# Editing a minibinder against carbon monoxide dehydrogenase

The target was carbon monoxide dehydrogenase from Chloroflexota, possibly a single domain of it.

Target sequence: MDLKDTFTVEAPSEQVWALFWDFPKLAACLPGCESIERIDDSNFKAQVAQKVGPFKIALDLKLTLDEVQENKSVAFSGGGSDKRGNNLKIGRAALELNPVSANETSVSYDMDFTLFGKLGTLGNSIVKRKVEEMRGEFTRRIKEAVAAG

Starting binder: GSVGPGAGVILFILALLRQILRDAAALAFALQVDEDDDSDDRDKEMAREHIRLMRNPNSTEEERKRQMRDLLEYMERRRRENQ

Predicted complex (target, then binder):
């Protein structure tokens, strides 16, 4: 399924980029992430976990940076699974910064992913609705993190 | 740091995915309960309410958040009753 969104931050693009480089600061402002570990220049391991009652997800992900343009964009791909038959593929995920003015930056992201097995029941429209709902909260947290620096 | 360049973008995207996965897991669980002939009638009723609300295009964000919280609290209470 394909998912994209855009939001605006009142800051120069260099300052917004610096936030995405500042992992401790960004991690403090986003909803709980399990772990991200760099393996080498282009490759990462990550763990994404969720528990809903007796239903557990504990995906072990391998991710590859496909493109990094300083102060502008990052693209990556990958996927992984857990021992419970949950599987995720990320065909491409990207984030791009575009200056709108000297103190205003557009943040765009685009994600093509596939959920396999029981997780594939959600449907595209419900996913899009969820992203729209999270946009306000993510935008607010990013703005706060940029201002704090 | 240990994470290096691009890690922040990965973190941002995975944070979005984590929230999507939470909703996917809840819906998948509710569908499994509704389809399971051995599930208790109360469990099926809660599962059907969750499915109905999540699939309703007119439901509000606050209604869905409350339903998610109620589902999790219900399941925890049921675990304690069945210990």
């Amino acid at each position: 399924m394909d998912l994209k969104d855009t939001f605006t931050v009142e800051a120069p693009s260099e300052q917004v980029w610096a936030l995405f480089w500042d992992f401790p600061k960004l991690a403090a402002c986003l909803p709980g992430c399990e772990s991200i570990e760099r393996i080498d220049d282009s490759n990462f391991k990550a763990q994404v976990a969720q528990k809903v009652g007796p239903f557990k997800i504990a995906l072990d992900l391998k991710l590859t940076l496909d493109e990094v343009q300083e102060n502008k964009s990052v693209a990556f791909s990958g996927g992984g699974s857990d021992k419970r038959g949950n599987n995720l593929k990320i065909g491409r995920a990207a984030l791009e910064l575009n200056p709108v003015s000297a103190n205003e930056t557009s943040v765009s992201y685009d994600m093509d992913f596939t959920l396999f097995g029981k997780l594939g029941t959600l449907g595209n429209s419900i996913v899009k609705r969820k992203v729209e709902e999270m946009r306000g909260e993510f935008t607010r947290r990013i703005k706060e993190a940029v201002a704090a620096g | 740091g240990s994470v290096g360049p691009g890690a922040g973008v990965i973190l941002f995207i995975l944070a979005l995915l984590r929230q999507i996965l939470r909703d996917a897991a809840a819906l998948a669980f509710a569908l499994q309960v509704d389809e399971d002939d051995d599930s208790d009638d109360r469990d099926k009723e809660m599962a059907r309410e969750h499915i109905r609300l999540m699939r309703n295009p007119n439901s509000t964000e606050e209604e869905r958040k409350r339903q998610m919280r109620d589902l999790l609290e219900y399941m925890e209470r049921r675990r304690r009753e069945n210990q």

All structures and changes in binding described here were predicted by computation, and none was measured.

## Trial 1: Phe12→Tyr + Gln19→Met

Phe12→Tyr + Gln19→Met was predicted to be very harmful and was dropped. Phe12, in binder helix 1, had sat in a hydrophobic pocket. Tyrosine kept target Phe20, Phe138 and Ile142 but lost Phe7, Leu30, Leu95 and Tyr109. Binder Met19 touched target Met134 just as glutamine had, so burying the tyrosine hydroxyl seemed the likelier cost.

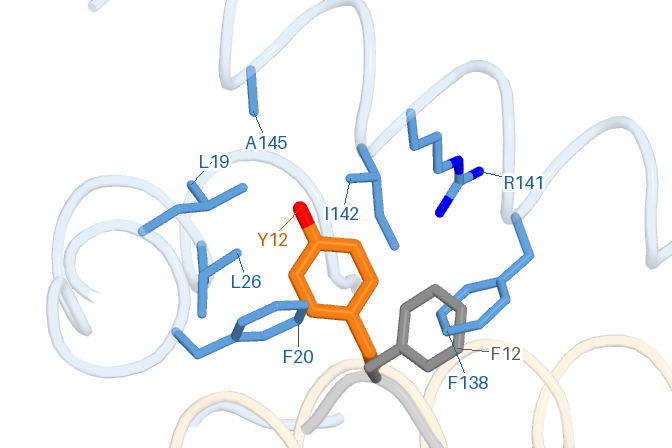
Binder Phe12→Tyr, with the old side chain gray, the new one orange, and target residues including Phe20, Phe138 and Ile142 blue. Only one of the repeated predictions is pictured each time, with dashes for its possible hydrogen bonds; the text counts only contacts that most of the models share.

## Trial 2: Arg22→Tyr

Predicted binding was stronger with Arg22→Tyr, and the edit was carried forward. Arginine at this helix 1 position had rested against target Gln50. Tyrosine kept that contact and reached target Val52, suggesting that its ring covered this partly nonpolar surface better. Nearby, binder Arg18 gained a hydrogen bond to target Gln50.

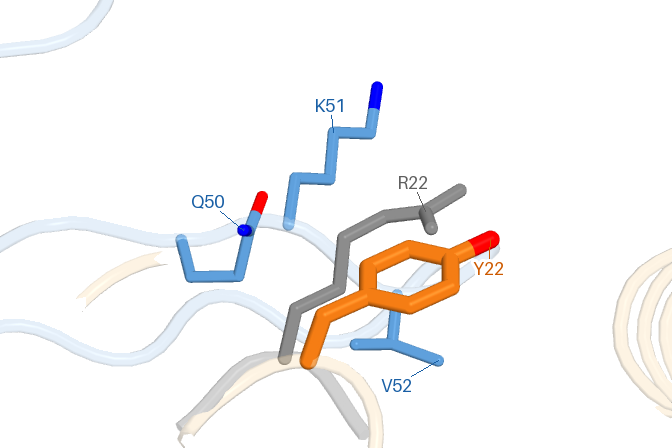
Binder Arg22→Tyr beside target Gln50, Lys51 and Val52.

## Trial 3: Val9→Ala + Arg18→Asn

Val9→Ala + Arg18→Asn scored below the best design so far and was not kept. Both edits shortened helix 1 side chains. Binder Ala9 retained target Val74 but lost Phe20 and Leu95. Binder Asn18 still hydrogen-bonded to target Gln50 but lacked arginine's bond to the Ala49 backbone. Either loss could have contributed.

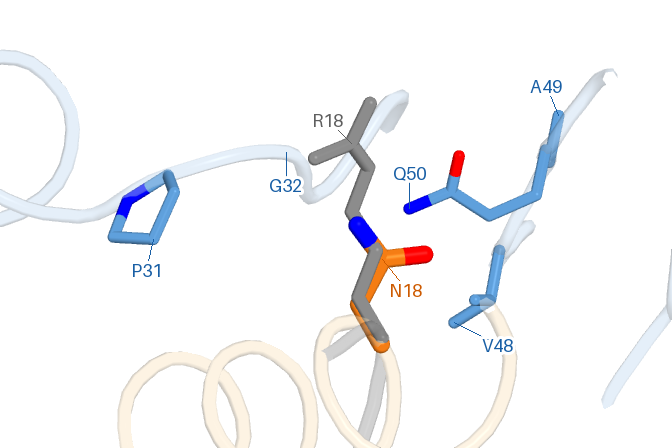
Binder Arg18→Asn near target Gly32, Val48, Ala49 and Gln50.

## Trial 4: Gly6→Arg

Gly6→Arg was expected to hurt binding and was set aside. Glycine, in the binder's opening loop, had only grazed the target, whereas arginine lay against target Trp21 and Leu65. However, binder Val3 lost its backbone hydrogen bond to target Arg38, and binder Ala7 lost target Phe23. The larger, less flexible backbone replacement may have shifted the loop.

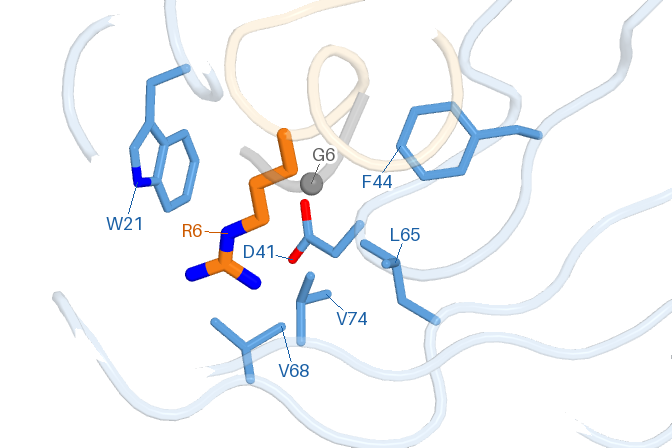
Binder Gly6→Arg with target Trp21, Leu65 and Val74.

## Trial 5: Gly1→Ile + Met54→Trp

Gly1→Ile + Met54→Trp was computed to be unfavorable and was discarded. Binder position 1 had no lasting target contact in either form. In helix 2, tryptophan kept methionine's backbone hydrogen bond to target Arg129. Farther away, binder Leu21 lost target Val48 and Leu59, but contacts at the edited sites did not explain the result.

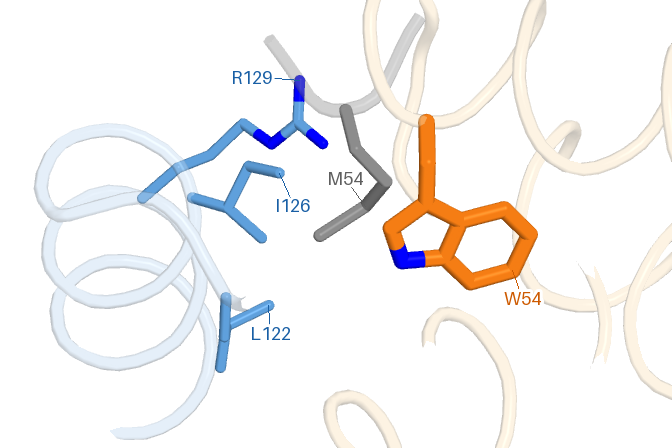
Binder Met54→Trp near target Leu122, Ile126 and Arg129.

## Trial 6: Glu61→Pro

Glu61→Pro was predicted to be harmless but no improvement, so it was not adopted. Glu61, in binder helix 3, had lain close to the similarly charged target Glu133. Proline preserved the contact without the charge, suggesting that the repulsion was minor or that proline brought an offsetting cost.

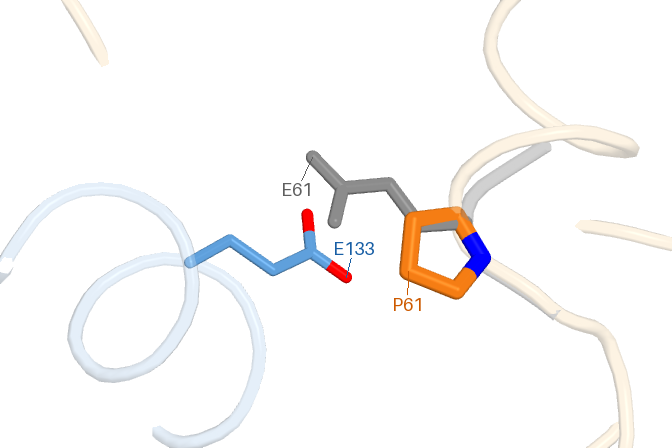
Binder Glu61→Pro beside target Glu133.

## Trial 7: Gly8→Ile + Ile13→Leu + Leu21→Tyr + Glu61→His

With Gly8→Ile + Ile13→Leu + Leu21→Tyr + Glu61→His, predicted binding was far weaker, and none was kept. Binder Ile8 met target Phe20, binder Leu13 added target Ile90, and binder His61 hydrogen-bonded to target Glu133. Binder Tyr21 traded target Val48, Leu59 and Leu115 for Ile57, Leu119 and a hydrogen bond to Asp82. Extra bulk may have unseated helix 1, where Ala7, Val9 and Leu11 lost contacts, but no single edit could be blamed.

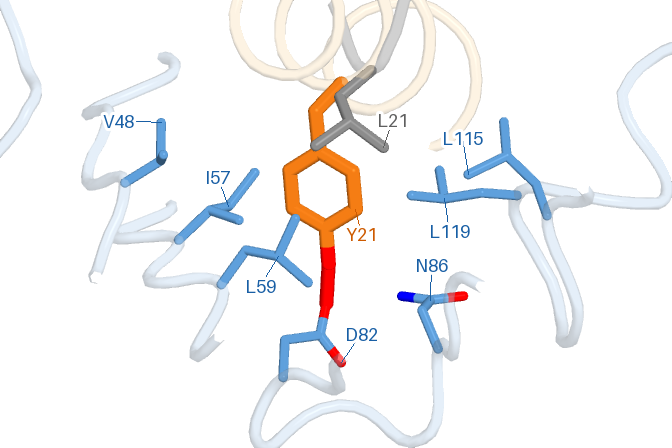
Binder Leu21→Tyr among target Val48, Ile57, Asp82 and Leu119.

## Trial 8: Phe12→Leu + Glu76→Asp

Phe12→Leu + Glu76→Asp scored far below the best design so far and was dropped. Binder Leu12 remained hydrophobic but no longer reached target Phe7, Leu95 or Tyr109. In helix 3, Asp76 gave up only a faint contact with target Pro54. An underfilled pocket was therefore the more plausible cause.

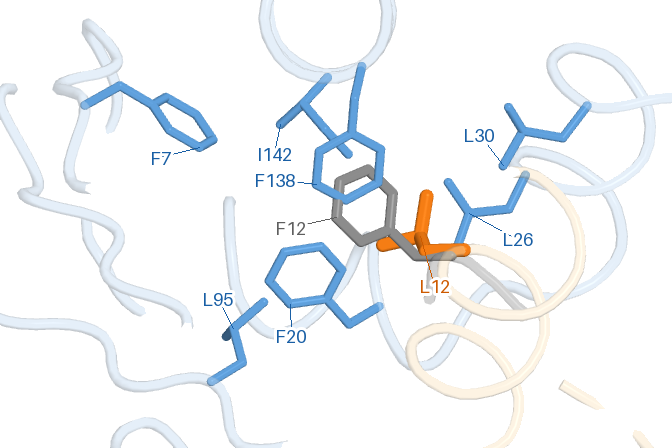
Binder Phe12→Leu among target Phe7, Phe20, Leu95 and Phe138.

## Trial 9: Phe12→Gln + Leu21→Ile + Asp23→Phe + Glu76→Tyr

Phe12→Gln + Leu21→Ile + Asp23→Phe + Glu76→Tyr was expected to hurt greatly and was discarded. Binder Gln12 put a polar amide into the hydrophobic pocket, touching only target Leu26 and Phe138. Binder Ile21 exchanged leucine's partners for target Ile57, and binder Phe23 forfeited the salt bridge to target Lys130. Together these changes apparently outweighed a new hydrogen bond from binder Tyr76 to the backbone of target Gly53.

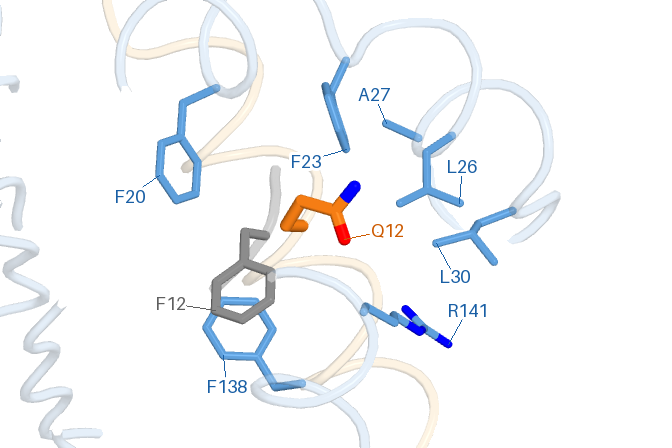
Binder Phe12→Gln with target Phe20, Leu26, Leu30 and Phe138.

## Trial 10: Val3→Ala + Ile10→Val + Phe12→Tyr + Ile20→Thr

Val3→Ala + Ile10→Val + Phe12→Tyr + Ile20→Thr was computed to be highly unfavorable and was not kept. The binder could not be placed reliably, leaving its new contacts unknown. All the replaced residues had touched hydrophobic target side chains, with binder Ile10 lying against target Ile36, Phe44, Leu63 and Phe76. Making them smaller or more polar at once may have undermined the interface.

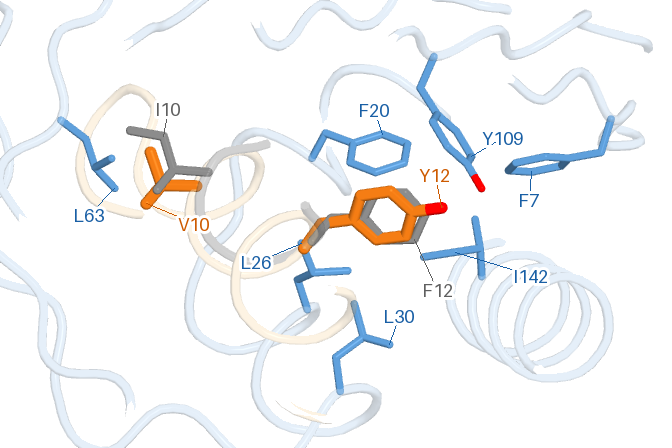
Binder Phe12→Tyr + Ile10→Val with target Phe20, Leu30, Leu63 and Tyr109.

## Trial 11: Arg18→Asn + Gln19→Glu + Leu21→Ala + Asn56→Asp

Arg18→Asn + Gln19→Glu + Leu21→Ala + Asn56→Asp was predicted to be helpful, and all four joined Tyr22 in the best design so far. Binder Glu19 left target Met134 and Phe138 to form a salt bridge with Lys130. Binder Asn18 kept a hydrogen bond to target Gln50, while the small Ala21 settled against target Gln50 and Ile57. In a binder loop, Asp56 preserved a backbone hydrogen bond to target Arg129.

The new salt bridge was a plausible contributor, but no edit was isolated. Asn18 had also appeared in the unfavorable pair of trial 3, so its own effect remained unclear.

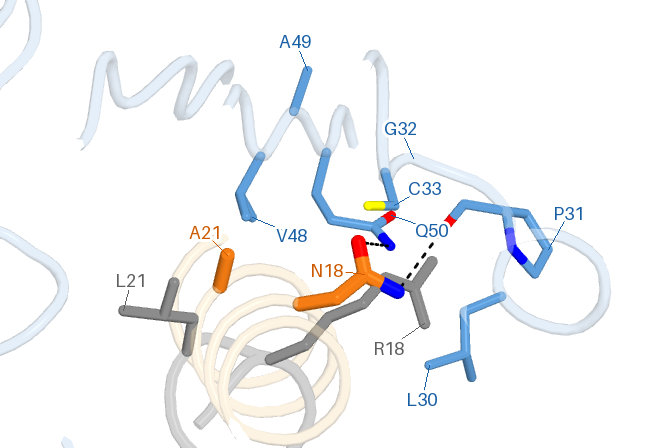
Binder Arg18→Asn + Leu21→Ala near target Gly32, Val48 and Gln50.

## Trial 12: Gly4→Gln + Ala7→Leu + Leu16→Met + Ala28→Leu

Predicted binding was weaker after Gly4→Gln + Ala7→Leu + Leu16→Met + Ala28→Leu, so the set was dropped. Binder Gln4 hydrogen-bonded to target Arg38, and binder Leu7 and Leu28 reached target Phe23 and Thr121, respectively. Meanwhile, binder Met16 lost target Lys130, and binder Ala24 lost target Lys118 and Leu119. The larger side chains may have lifted part of helix 1 away.

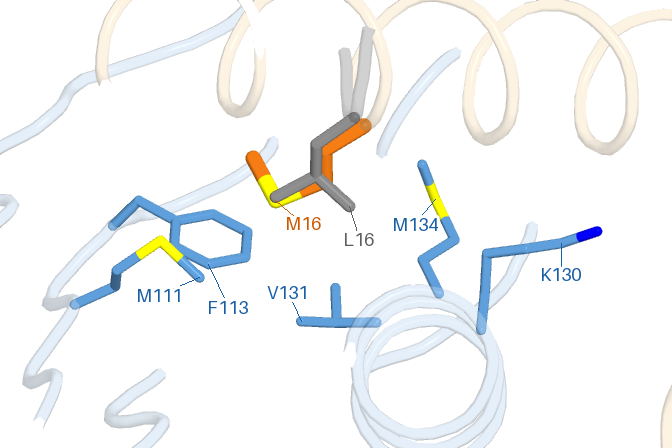
Binder Leu16→Met among target Met111, Lys130, Val131 and Met134.

## Trial 13: Phe29→Trp + Arg64→Glu

Phe29→Trp + Arg64→Glu was predicted to be very harmful and was set aside. In helix 1, Trp29 kept target Pro54 and Phe55 but lost Val52 and Gly53. In helix 3, Glu64 replaced a salt bridge to target Glu133 with one to Arg129, while binder Met54 lost its backbone hydrogen bond to that arginine. Poorer ring fit, the rearranged polar contacts, or both could have been responsible.

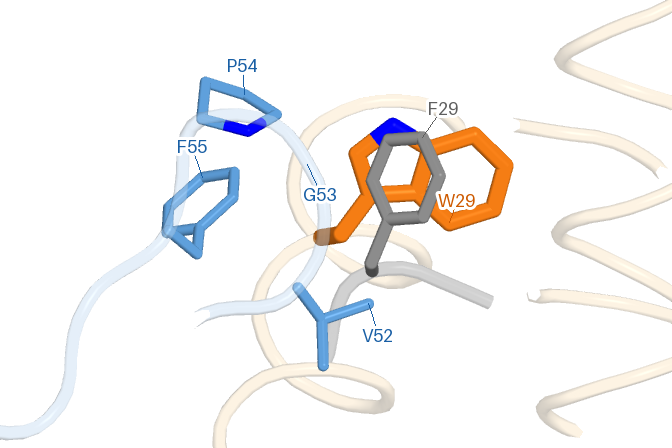
Binder Phe29→Trp beside target Val52, Gly53, Pro54 and Phe55.

## Trial 14: Ala21→Ser + Leu27→Met

Ala21→Ser + Leu27→Met, both in helix 1, scored below the best design so far and was not adopted. Serine kept alanine's contacts with target Gln50 and Ile57, though its hydroxyl may have suited the partly nonpolar site less well. Binder Met27 only brushed target Leu122, where leucine had made firmer contact.

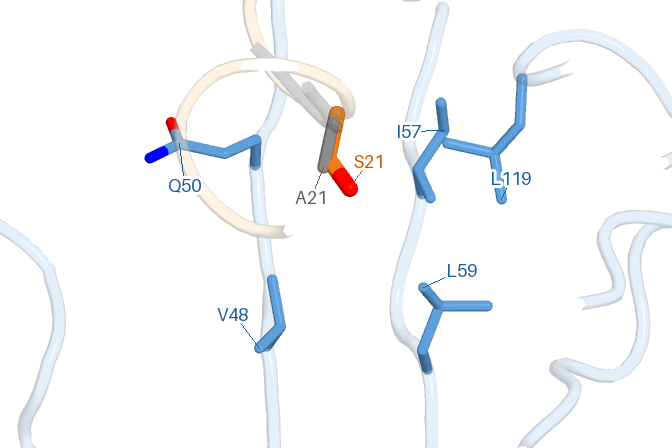
Binder Ala21→Ser near target Val48, Gln50 and Ile57.

## Trial 15: Asp23→Tyr

Asp23→Tyr alone made predicted binding far weaker, so aspartate stayed. Tyrosine at this helix 1 position lay against target Leu122 and Lys130 but could not reproduce aspartate's salt bridge to the lysine. That suggested the charge mattered more than added surface, consistent with the phenylalanine variant in trial 9.

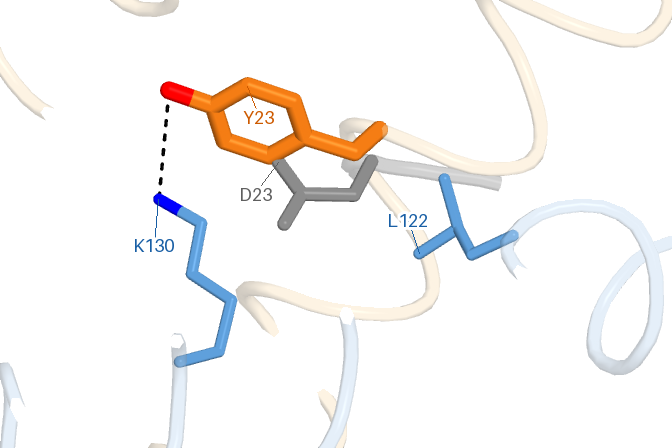
Binder Asp23→Tyr with target Leu122 and Lys130.

## Trial 16: Gly6→Ala + Leu16→Asp + Gln32→Trp + Met54→Asp

Gly6→Ala + Leu16→Asp + Gln32→Trp + Met54→Asp was computed to be strongly unfavorable and was discarded. Binder Leu16 had nestled among target Met111, Lys130, Val131 and Met134, whereas aspartate only skimmed Met134. Placing a charge in this largely hydrophobic site was a likely cost, though not an isolated one. Binder Ala6 reached target Leu65, binder Trp32 kept target Phe55, and binder Asp54 traded target Ile126 for a salt bridge to Arg129.

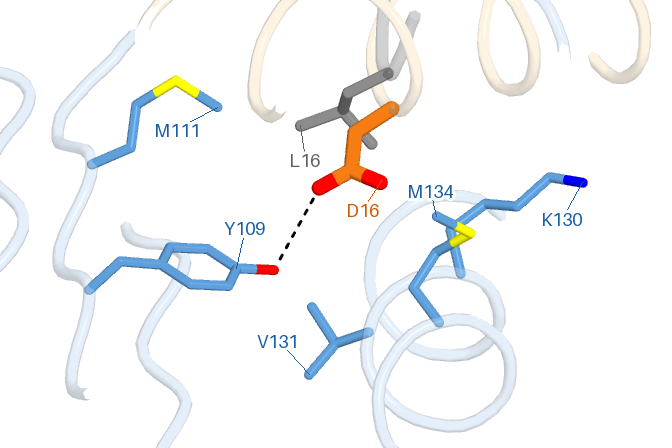
Binder Leu16→Asp among target Met111, Lys130, Val131 and Met134.

## Trial 17: Leu11→Met

Leu11→Met left predicted binding about the same and was not carried forward. Leucine, in helix 1, had touched target Phe23, Leu26, Ala27 and Ile36, while methionine retained only Ile36. The contacts did not explain why that loss was tolerated.

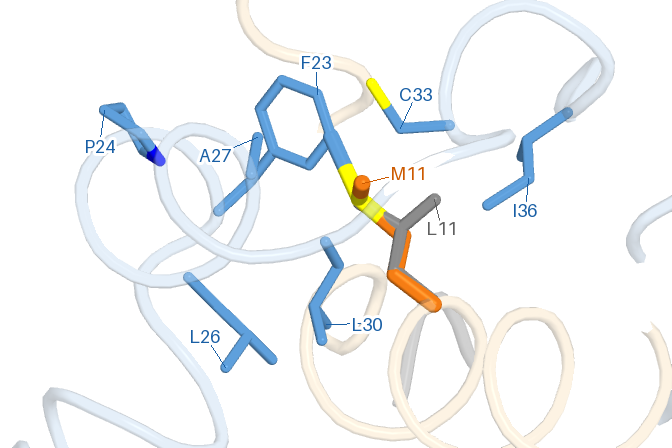
Binder Leu11→Met near target Phe23, Leu26, Ala27 and Ile36.

## Trial 18: Ile20→Leu + Glu61→Asn

Ile20→Leu + Glu61→Asn was expected to help, and both edits were kept. Ile20, in binder helix 1, had made only glancing contacts, whereas leucine sat against target Leu122, Val127 and Lys130, perhaps because its branching fitted better. Binder Asn61 removed the like charge near target Glu133 and hydrogen-bonded to Lys130. Removing that charge had not helped in trial 6, but the two edits' shares could not be separated here.

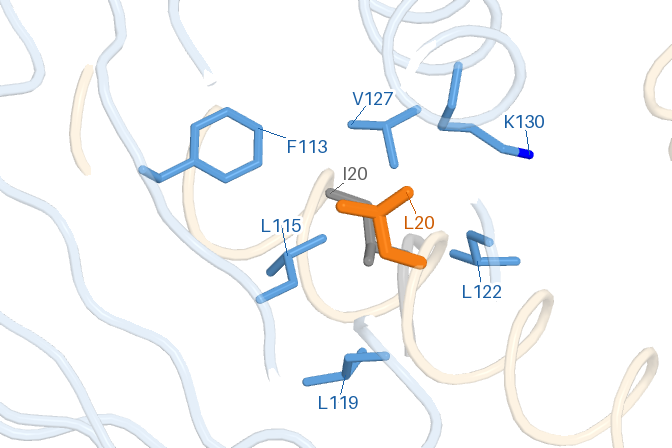
Binder Ile20→Leu among target Leu122, Val127 and Lys130.

## Trial 19: Asn61→Asp

Asn61→Asp scored about level with the best design so far, and asparagine stayed. Binder Asp61 turned the hydrogen bond to target Lys130 into a salt bridge but restored a negative charge near target Glu133. The attraction and repulsion may have roughly cancelled.

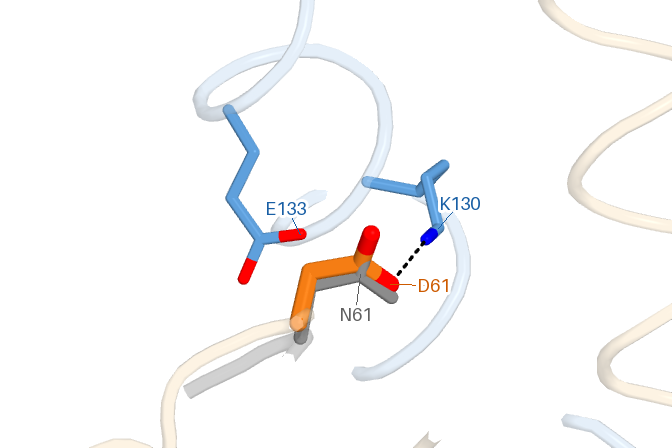
Binder Asn61→Asp with target Lys130 and Glu133.

## The resulting design

The overall best design carried Arg18→Asn + Gln19→Glu + Ile20→Leu + Leu21→Ala + Arg22→Tyr + Asn56→Asp + Glu61→Asn. Its predicted binding was far stronger than the starting binder's, and its interface was modelled with confidence.

Final binder: GSVGPGAGVILFILALLNELAYDAAALAFALQVDEDDDSDDRDKEMAREHIRLMRDPNSTNEERKRQMRDLLEYMERRRRENQ

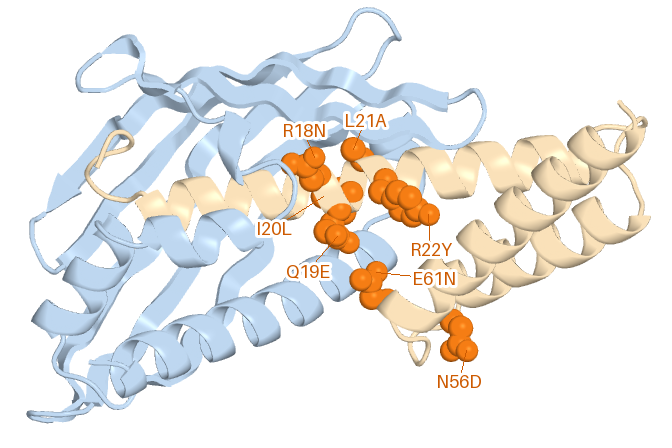
The whole final complex, with the target pale blue, the binder pale orange, and side chains that differ from the start as orange spheres.

## What this target wants from a binder

The predictions favored an interface carried by binder helix 1, with hydrophobic side chains at positions 9 to 17. Phe12 appeared central, finishing against target Met111, Met134 and Phe138. Every design replacing it scored far lower, although each carried other edits too. Further along, the predictions favored Tyr22 against target Gln50 and Val52, and Asp23 paired with target Lys130, both supported by single edits.

Grouped edits gave less direct support to binder Asn18 for hydrogen bonding to target Gln50, acidic Glu19 beside target Lys130, hydrophobic Leu20 against target Leu122 and Val127, small Ala21 by target Ile57, and aromatic Phe29 over target Val52 to Phe55. Outside helix 1, the favored design used the backbones of binder Met54 and Asp56 to hold target Arg129, and binder Arg64 to pair with target Glu133. Binder position 61 tolerated several kinds of side chain.

On the binder, the predictions argued most directly against arginine at position 6 and an aromatic ring in place of Asp23. Less directly, they disfavored smaller or more polar residues at position 12, a charge at 16, and added bulk at several closely fitted helix 1 positions at once.